# An antibody Fv against a phage coil-containing protein

The surface this antibody covers is built from several β-strands and the loops beside them, and it mixes small aliphatic side chains with charged and polar ones. It belongs to a coil-containing protein from an unclassified Caudoviricetes phage, and the sequence shown may be a single domain. All structures and outcomes here are computed predictions, presumably reasonable but never measured.

Target sequence: MARTTVNTTDTYQEIAAGRCVITVIRSGRYYFNDVNLDANASLSYYKAGEQVVQTEAKPTFARGAGGTVIVDQEG

Starting Fv: VH: QVQLVESGGGVVQPGRSLRLSCASSGFSVSNYMMHWVRQPPGKGLEWVAFIGTYIDFEYYSDSVKGRFTISRDNSKNTVYLQMNSLRAEDTALYYCARAASGSPLDGVFDYWGQGTLVTVSS VL: EIVLTQSPSSLSASVQDRVTITCRASQVIEDELAWFQQKPGKAPKLLIYAASSLQSGVPSRFRGSGSGTDFTLTISSLQPEDFATYYCQQNESISYTFGGGTKVDIK

Structure prediction before any mutation:
């Protein structure tokens, strides 16, 4: 598992290429998706320590102004 | 009847290692973020480490990063803290704590053990 | 890292006094702030979560207030069982930092 720290912004950025676990470091509003880059997708609230599991081998994009996550992904 | 019981504390010399255990009952340690928090004698509380729920995700305070390892054995419902390269400043009462899952307390430390004392001295 | 500064570090008070303890965060943490009570030889006990929400079983004389960076724990009428050390803790960010504590002693 490769671990990266990502500071999220108000625009989408690719945070993982495949299967991963995302751990929210700073509570806040985020959107995580694997295919659509819908700028109008509603943000959801995540509390620090919450984890999002991506089981599909597809890219994951993140949006969330002022956010911080740790991404653990299979190589 | 949630219960957390720490053990494995003792007196050790600097540079040595010690493993703490947090034996839990009344819930599954695999379903909750589990934490270690320490308190030096006569001083305040300091968060040390946690282990996540879905994979073995661990995160450490800067003061222990590289020296301590948190782990979990789900078959024994137990969380461990392996403490290597111990220093005098690691002397503290070590608590195990559970982070609440779900509303309204999500992420708040709702249950604590009684602690186990680690003393690092020559 | 989010640093929490508690004030005062200690105070002396009499039964039935109003006691006010402050906690200041080095960064904005909205309402992600908890208060704990700790008596000698005991583990911390949760009093307040989300800055102002009272934990079940905690007497209503305990009140949390504030948001952003400045938070207050108030005990409206201090009782003999309230002599303890109080800690604030942030859960806005994973470091989960604690304040330095405030010891409330009998006068």
């Amino acid at each position: 598992m490769a671990r990266t720290t990502v500071n999220t912004t108000d625009t989408y950025q690719e945070i993982a290429a495949g299967r991963c676990v995302i751990t929210v470091i700073r509570s806040g509003r985020y959107y995580f998706n694997d295919v659509n880059l819908d700028a109008n997708a509603s943000l959801s609230y995540y509390k620090a320590g919450e984890q999002v599991v991506q089981t599909e081998a597809k890219p994951t994009f993140a949006r969330g102004a002022g956010g911080t996550v740790i991404v653990d992904q299979e190589g | 009847q949630v219960q957390l019981v720490e053990s494995g504390g003792g007196v050790v010399q600097p540079g040595r290692s010690l493993r703490l255990s947090c034996a839990s009952s009344g819930f599954s340690v695999s379903n909750y973020m589990m934490h270690w928090v320490r308190q030096p004698p006569g001083k305040g509380l300091e968060w040390v480490a946690f282990i996540g729920t879905y994979i073995d995700f661990e995160y450490y305070s800067d003061s222990v990063k590289g020296r301590f390892t948190i782990s979990r054995d789900n078959s024994k419902n137990t969380v461990y803290l392996q403490m290597n390269s111990l220093r005098a400043e690691d002397t503290a009462l070590y608590y195990c704590a559970r982070a609440a899952s779900g509303s309204p307390l999500d992420g708040v430390f709702d249950y604590w053990g009684q602690g186990t004392l680690v003393t690092v001295s020559s | 890292e989010i640093v929490l500064t508690q004030s005062p570090s200690s105070l002396s008070a009499s039964v039935q006094d109003r006691v006010t303890i402050t906690c200041r965060a080095s960064q904005v943490i909205e309402d992600e702030l908890a208060w704990f009570q700790q008596k000698p030889g005991k583990a911390p006990k949760l009093l307040i979560y989300a800055a102002s929400s009272l934990q079940s079983g905690v007497p209503s004389r305990f009140r949390g207030s504030g948001s952003g960076t400045d938070f207050t724990l108030t005990i409206s009428s201090l009782q003999p069982e309230d002599f303890a050390t109080y800690y604030c803790q942030q859960n806005e960010s994973i470091s989960y930092t604690f304040g330095g504590g405030t010891k409330v002693d009998i006068k």

Numbering runs sequentially along each chain. Binder residues are marked VH or VL, and unmarked residues belong to the target.

In the starting model, CDR-H2 lies against the strands: VH Tyr54 rests on Gln51 and Val53, and VH Phe57 on Arg3, Thr23 and Ile70. CDR-L3 runs along the loop from Ile25 to Ser27, while VL Glu32 meets Tyr45 and Lys47. Each round mutates the best design so far, called the incumbent, and is judged against it.

## Round 1: VH Met33 to Leu, VH Phe57 to Arg, VL Glu92 to Ile

This variant is predicted to bind the target worse, and it is set aside. In the incumbent, VH Met33 lies against Gly49, VH Phe57 covers Arg3, Thr23 and Ile70, and VL Glu92 forms a salt bridge with Arg26. The variant has no reliable modelled position, so its contacts are unknown. An arginine facing the target's Arg3 could be repelled, but the three mutations cannot be judged separately.

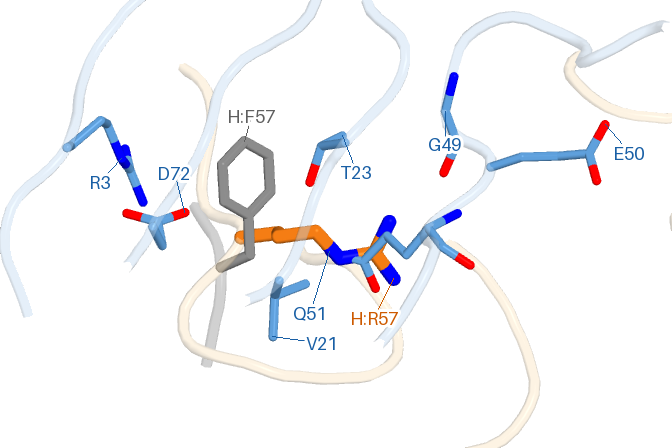
VH Phe57 to Arg, laid onto the earlier design's pose near Arg3, Thr23 and Gln51, with the old side chain gray, the new one orange and target residues blue. The close-ups each come from a single predicted structure, whose polar contacts are dashed; the description keeps to bonds found in a majority of the models.

## Round 2: VH Met33 to Val

With this mutation alone, predicted binding weakens, and the incumbent stays. The CDR-H1 methionine reaches Gly49, whereas the valine variant cannot be placed with confidence. Glycine offers only backbone to a partner, and a short, branched side chain may neither reach it well nor answer its polar groups.

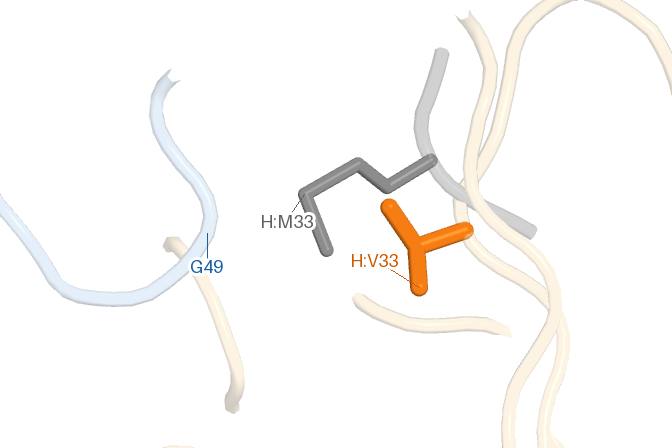
VH Met33 to Val, shown with the target's Gly49.

## Round 3: VL Ile94 to Pro

Here, modelled binding to the target gets worse, and the mutation is dropped. VL Ile94 in CDR-L3 makes a backbone-to-backbone hydrogen bond with Ile25 and nestles against Ile25, Ala48 and Gly49. No dependable pose emerges for the variant. Proline lacks an amide hydrogen and restricts the chain, so it plausibly disrupts that pairing.

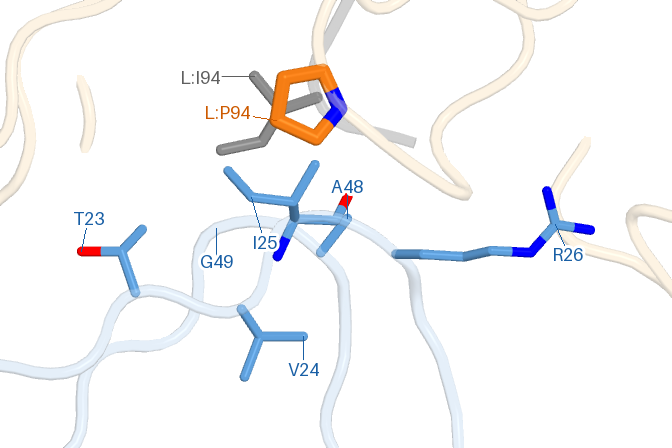
VL Ile94 to Pro, laid onto the earlier design's pose beside Ile25, Ala48 and Gly49.

## Round 4: VH Phe50 to His, VL Glu32 to Asp

The doubly mutated Fv is expected to bind less well and is not kept. VH Phe50 in CDR-H2 only grazes Thr23, while VL Glu32 in CDR-L1 hydrogen-bonds to Tyr45 and pairs with Lys47. The variant's placement is uncertain. Aspartate might hold its charge at an awkward distance, or histidine might be too polar for its surroundings, and this round cannot distinguish the two.

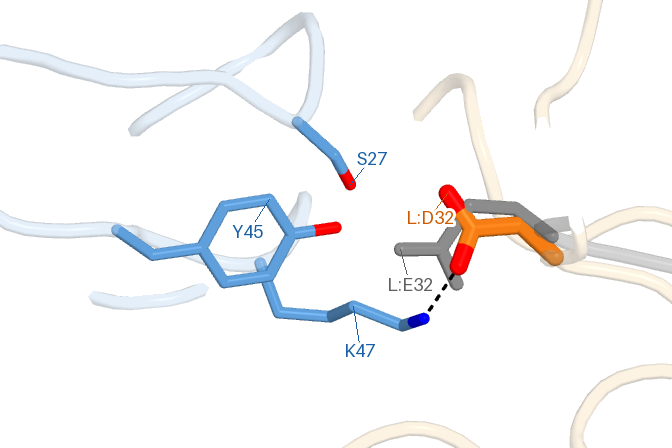
VL Glu32 to Asp, shown with Ser27, Tyr45 and Lys47.

## Round 5: VH Tyr59 to Ile, VL Asn91 to Glu, VL Glu92 to Val

With these mutations, predicted binding holds steady, so the incumbent remains. VL Glu91 forms a salt bridge with Lys47, which the asparagine only brushed. VL Val92 gives up the salt bridge to Arg26 but lies against Arg26 and Ser27, keeping the backbone pairing with Ser27. VH Ile59 scarcely reaches Ile70, where the tyrosine rested, and VH Asp106 loses its backbone hydrogen bond to Lys47. Gains and losses appear to cancel.

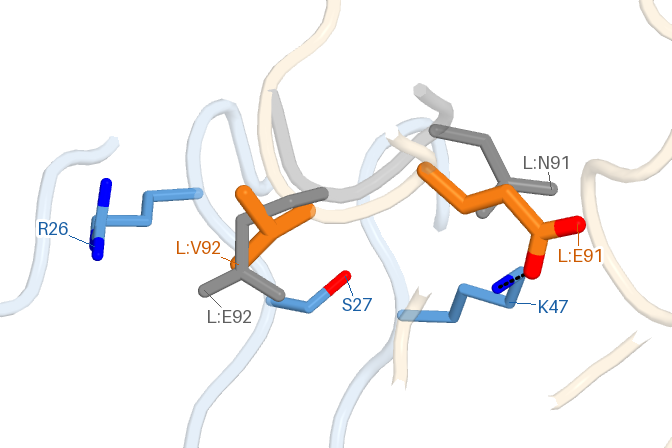
VL Glu92 to Val and VL Asn91 to Glu, shown with Arg26, Ser27 and Lys47.

## Round 6: VH Ile55 to Pro

Computed binding stays about where it was, and the mutation is not adopted. The CDR-H2 isoleucine has no consistent target contact, while proline settles against Val21. Next door, however, VH Tyr54 loses its backbone hydrogen bond to Gln51 and its contact with Val53. The rigid ring seems to gain a nonpolar contact at its neighbour's expense.

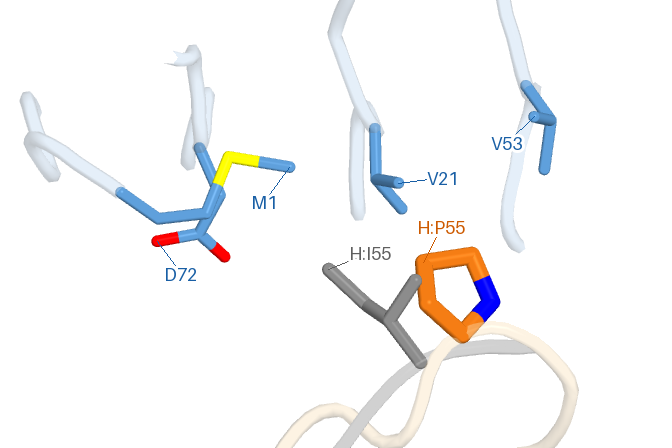
VH Ile55 to Pro, shown with Met1, Val21, Val53 and Asp72.

## Round 7: VL Ser93 to Gly

This variant is predicted to bind the target worse and is discarded. VL Ser93 only skims Ile25, Arg26 and Ala48, so lost contacts hardly explain the result, and the variant yields no trustworthy pose. Both flanking residues pair with the target's backbone, and glycine may make this stretch too flexible.

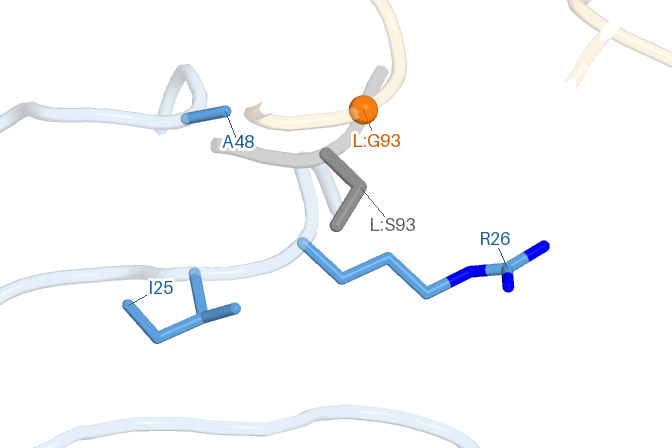
VL Ser93 to Gly, shown with Ile25, Arg26 and Ala48.

## Round 8: VH Ile55 to Leu, VL Ser93 to Asp

With this pair, predicted binding improves, and the variant becomes the incumbent. VH Leu55 reaches Val21, as proline did, but without the accompanying losses at VH Tyr54. VL Asp93 touches Ile25, Arg26 and Ala48 as lightly as serine did, although its negative charge may suit the nearby arginine. Leucine makes the visible gain, but neither mutation is tested alone.

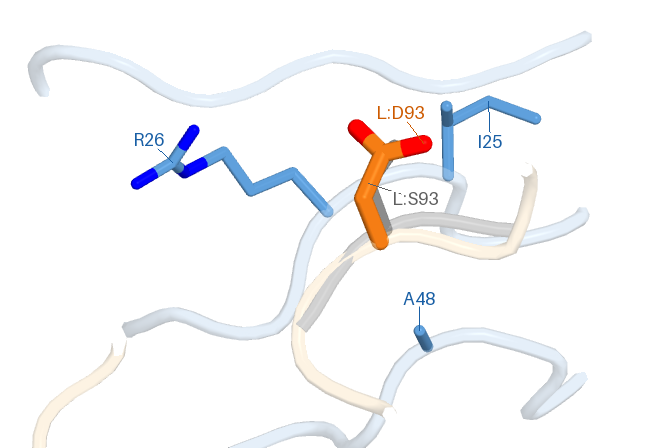
VL Ser93 to Asp, shown with Ile25, Arg26 and Ala48.

## Round 9: VH Thr53 to Ile, VH Asp106 to Ser

Modelled binding gets better here, and both mutations are carried forward. VH Thr53 has only a marginal contact with Gln51 in the incumbent, whereas VH Ile53 hydrogen-bonds to it through the backbone. In CDR-H3, VH Ser106 rests against Lys47 in place of the aspartate's backbone hydrogen bond, and it removes a negative charge close to Glu50. Elsewhere, VH Leu55 gains contact with Asp72, and the VL Asn91 backbone bonds to Ser27. Relief of repulsion is a plausible contributor, though the credit cannot be divided.

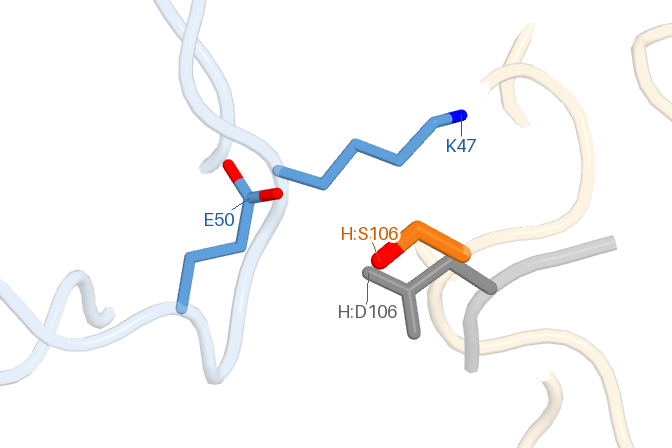
VH Asp106 to Ser, shown with Lys47 and Glu50.

## Round 10: VL Glu92 to His

The histidine variant is expected to bind about the same, so the incumbent stands. VL His92 lies against Arg26 and Ser27 and retains the backbone hydrogen bonds to Ser27. The salt bridge with Arg26 passes to VL Asp93. VL Glu32 gains contacts with Ser27 and Lys47, while VL Gln27 and VL Val28 lose their hydrogen bonds to Arg26. As with valine, the backbone pairing survives, suggesting that this position need not be acidic.

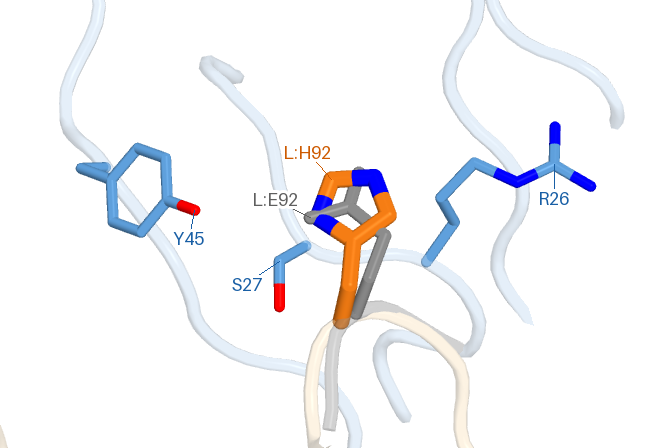
VL Glu92 to His, shown with Arg26, Ser27 and Tyr45.

## Round 11: VH Met33 to Asn

With asparagine here, predicted binding improves, giving a new incumbent. Methionine merely lies against Gly49, but VH Asn33 hydrogen-bonds to its backbone, and VL Glu32 also gains contact with Lys47. Valine is short too, yet fared worse, so the benefit probably comes from offering a polar partner to glycine's accessible backbone.

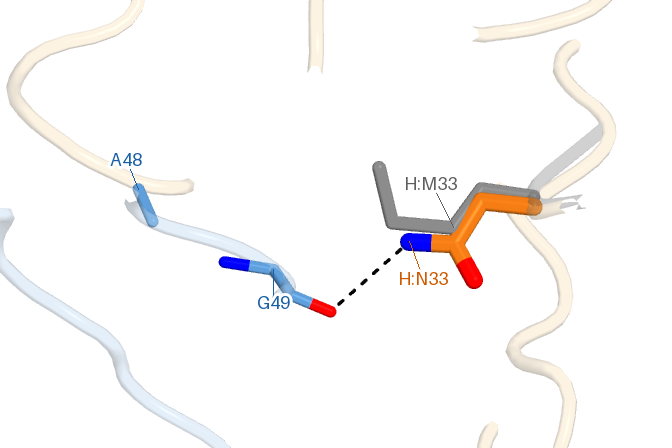
VH Met33 to Asn, shown with Ala48 and Gly49.

## Round 12: VH Phe57 to Pro, VL Tyr96 to Phe

For this pair, computed binding gets worse, and neither mutation is kept. VH Pro57 only grazes the strands where phenylalanine covered Arg3, Thr23 and Ile70. VL Phe96 lacks the hydroxyl that bonded to the Ala48 backbone. VH Glu58 and VH Tyr59 pick up contacts with Arg3, and the latter with Thr23, but the VL Glu32 salt bridge to Lys47 disappears, as do the contacts of VH Leu55 with Asp72 and VL Ile94 with Gly49. Either mutation could be responsible.

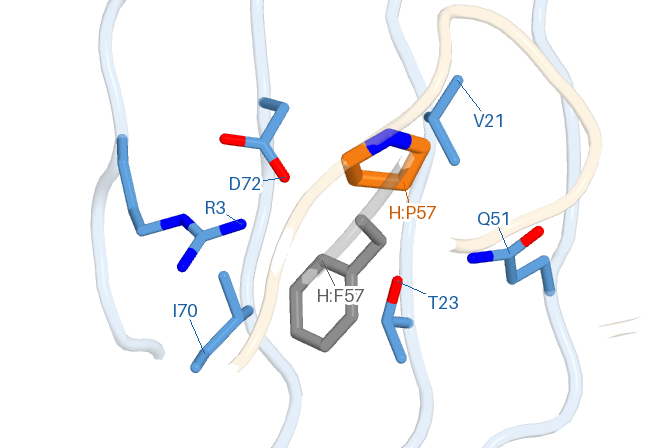
VH Phe57 to Pro, shown with Arg3, Thr23, Gln51 and Ile70.

## Round 13: VH Phe50 to Tyr, VH Tyr54 to Phe

This variant is predicted to bind the target less well, and the incumbent is retained. VH Tyr50 turns a glancing contact with Gly49 into a closer fit and a hydrogen bond to its backbone. VH Phe54 keeps the tyrosine's contacts with Val21, Gln51 and Val53. VL Asp93 gains contact with Arg26, while VL Ile94 loses Gly49. These changes do not explain the decline.

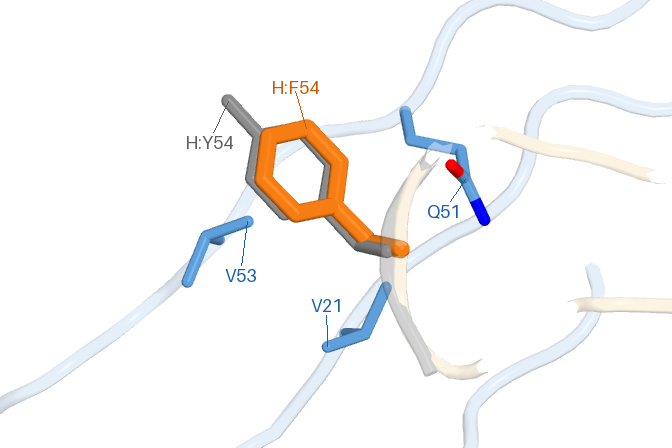
VH Tyr54 to Phe, shown with Val21, Gln51 and Val53.

## Round 14: VL Glu32 to Val, VL Asn91 to Tyr, VL Glu92 to His

With these three mutations, predicted binding improves, and all pass into the incumbent. VL Val32 surrenders the salt bridge to Lys47 and the hydrogen bond to Tyr45, but VL Glu30 now bonds to Tyr45 and lies against it. VL Tyr91 trades a backbone hydrogen bond to Ser27 for contact with Lys47, whose long aliphatic stem suits an aromatic ring.

VL His92 hydrogen-bonds to Ser27 through both backbone and side chain. Again VL Asp93 takes over the Arg26 salt bridge as VL Gln27 and VL Val28 let go, and VL Ile94 loses Gly49. Histidine alone changed little in an earlier incumbent, so the gain probably depends on the other mutations or on the combination.

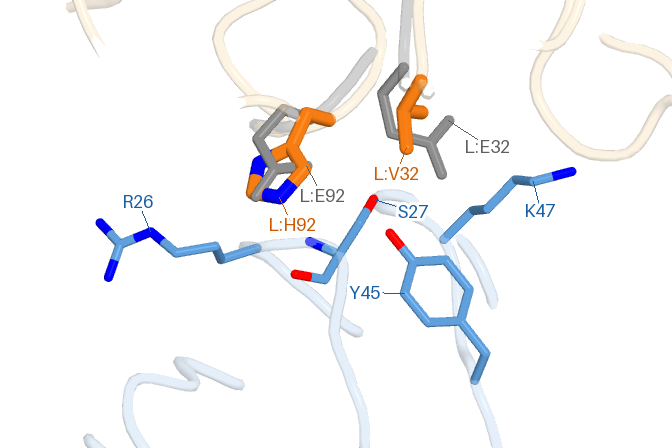
VL Glu92 to His and VL Glu32 to Val, shown with Arg26, Ser27, Tyr45 and Lys47.

## Round 15: VL Glu30 to Asp

Modelled binding gets better with this mutation, and it is kept. VL Asp30 in CDR-L1 preserves the hydrogen bond and close contact with Tyr45 but loses the glutamate's salt bridge to Arg29. VL Asp93 meanwhile settles against Arg26. A shorter side chain has less freedom to lose on binding, which may help, though the contacts alone do not account for the gain.

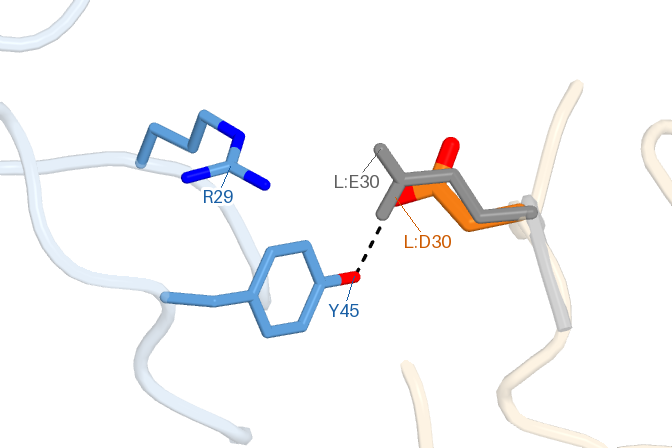
VL Glu30 to Asp, shown with Arg29 and Tyr45.

## The resulting design

The round 15 variant is the best overall. It is predicted to bind far better than the starting Fv, with a confidently modelled interface. It carries Asn33, Ile53, Leu55 and Ser106 in VH, and Asp30, Val32, Tyr91, His92 and Asp93 in VL.

Final Fv: VH: QVQLVESGGGVVQPGRSLRLSCASSGFSVSNYNMHWVRQPPGKGLEWVAFIGIYLDFEYYSDSVKGRFTISRDNSKNTVYLQMNSLRAEDTALYYCARAASGSPLSGVFDYWGQGTLVTVSS VL: EIVLTQSPSSLSASVQDRVTITCRASQVIDDVLAWFQQKPGKAPKLLIYAASSLQSGVPSRFRGSGSGTDFTLTISSLQPEDFATYYCQQYHDISYTFGGGTKVDIK

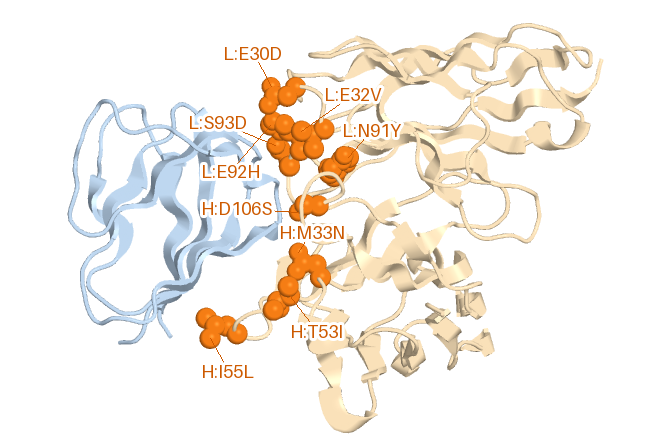
The final complex, with the target pale blue, the binder pale orange and side chains that differ from the start as orange spheres.

## What this target wants from a binder

On the strands, the predictions favor broad nonpolar side chains in CDR-H2: VH Tyr54 over Val21, Gln51 and Val53, VH Leu55 against Met1, Val21 and Asp72, VH Phe57 over Arg3, Thr23 and Ile70, and VH Tyr59 on Ile70. Where the target exposes backbone, they favor hydrogen-bonding partners: VH Asn33 for Gly49, VL Tyr96 for Ala48, and the main chains of VL His92 and VL Ile94 for Ser27 and Ile25.

The favored design also places short acids at VL Asp30 and VL Asp93, facing Tyr45 and Arg26, an aromatic VL Tyr91 against Lys47, and a neutral VH Ser106 that hydrogen-bonds to Glu50. Several of these choices arose in combination, so their individual worth is uncertain.

The clearest things to avoid are VL Pro94, VL Gly93 and VH Val33, each predicted to weaken binding on its own. More tentatively, the predictions argue against removing the ring of VH Phe57 or placing an acid beside Glu50. A salt bridge is not worth keeping for its own sake, since predicted binding improves in rounds that give one up.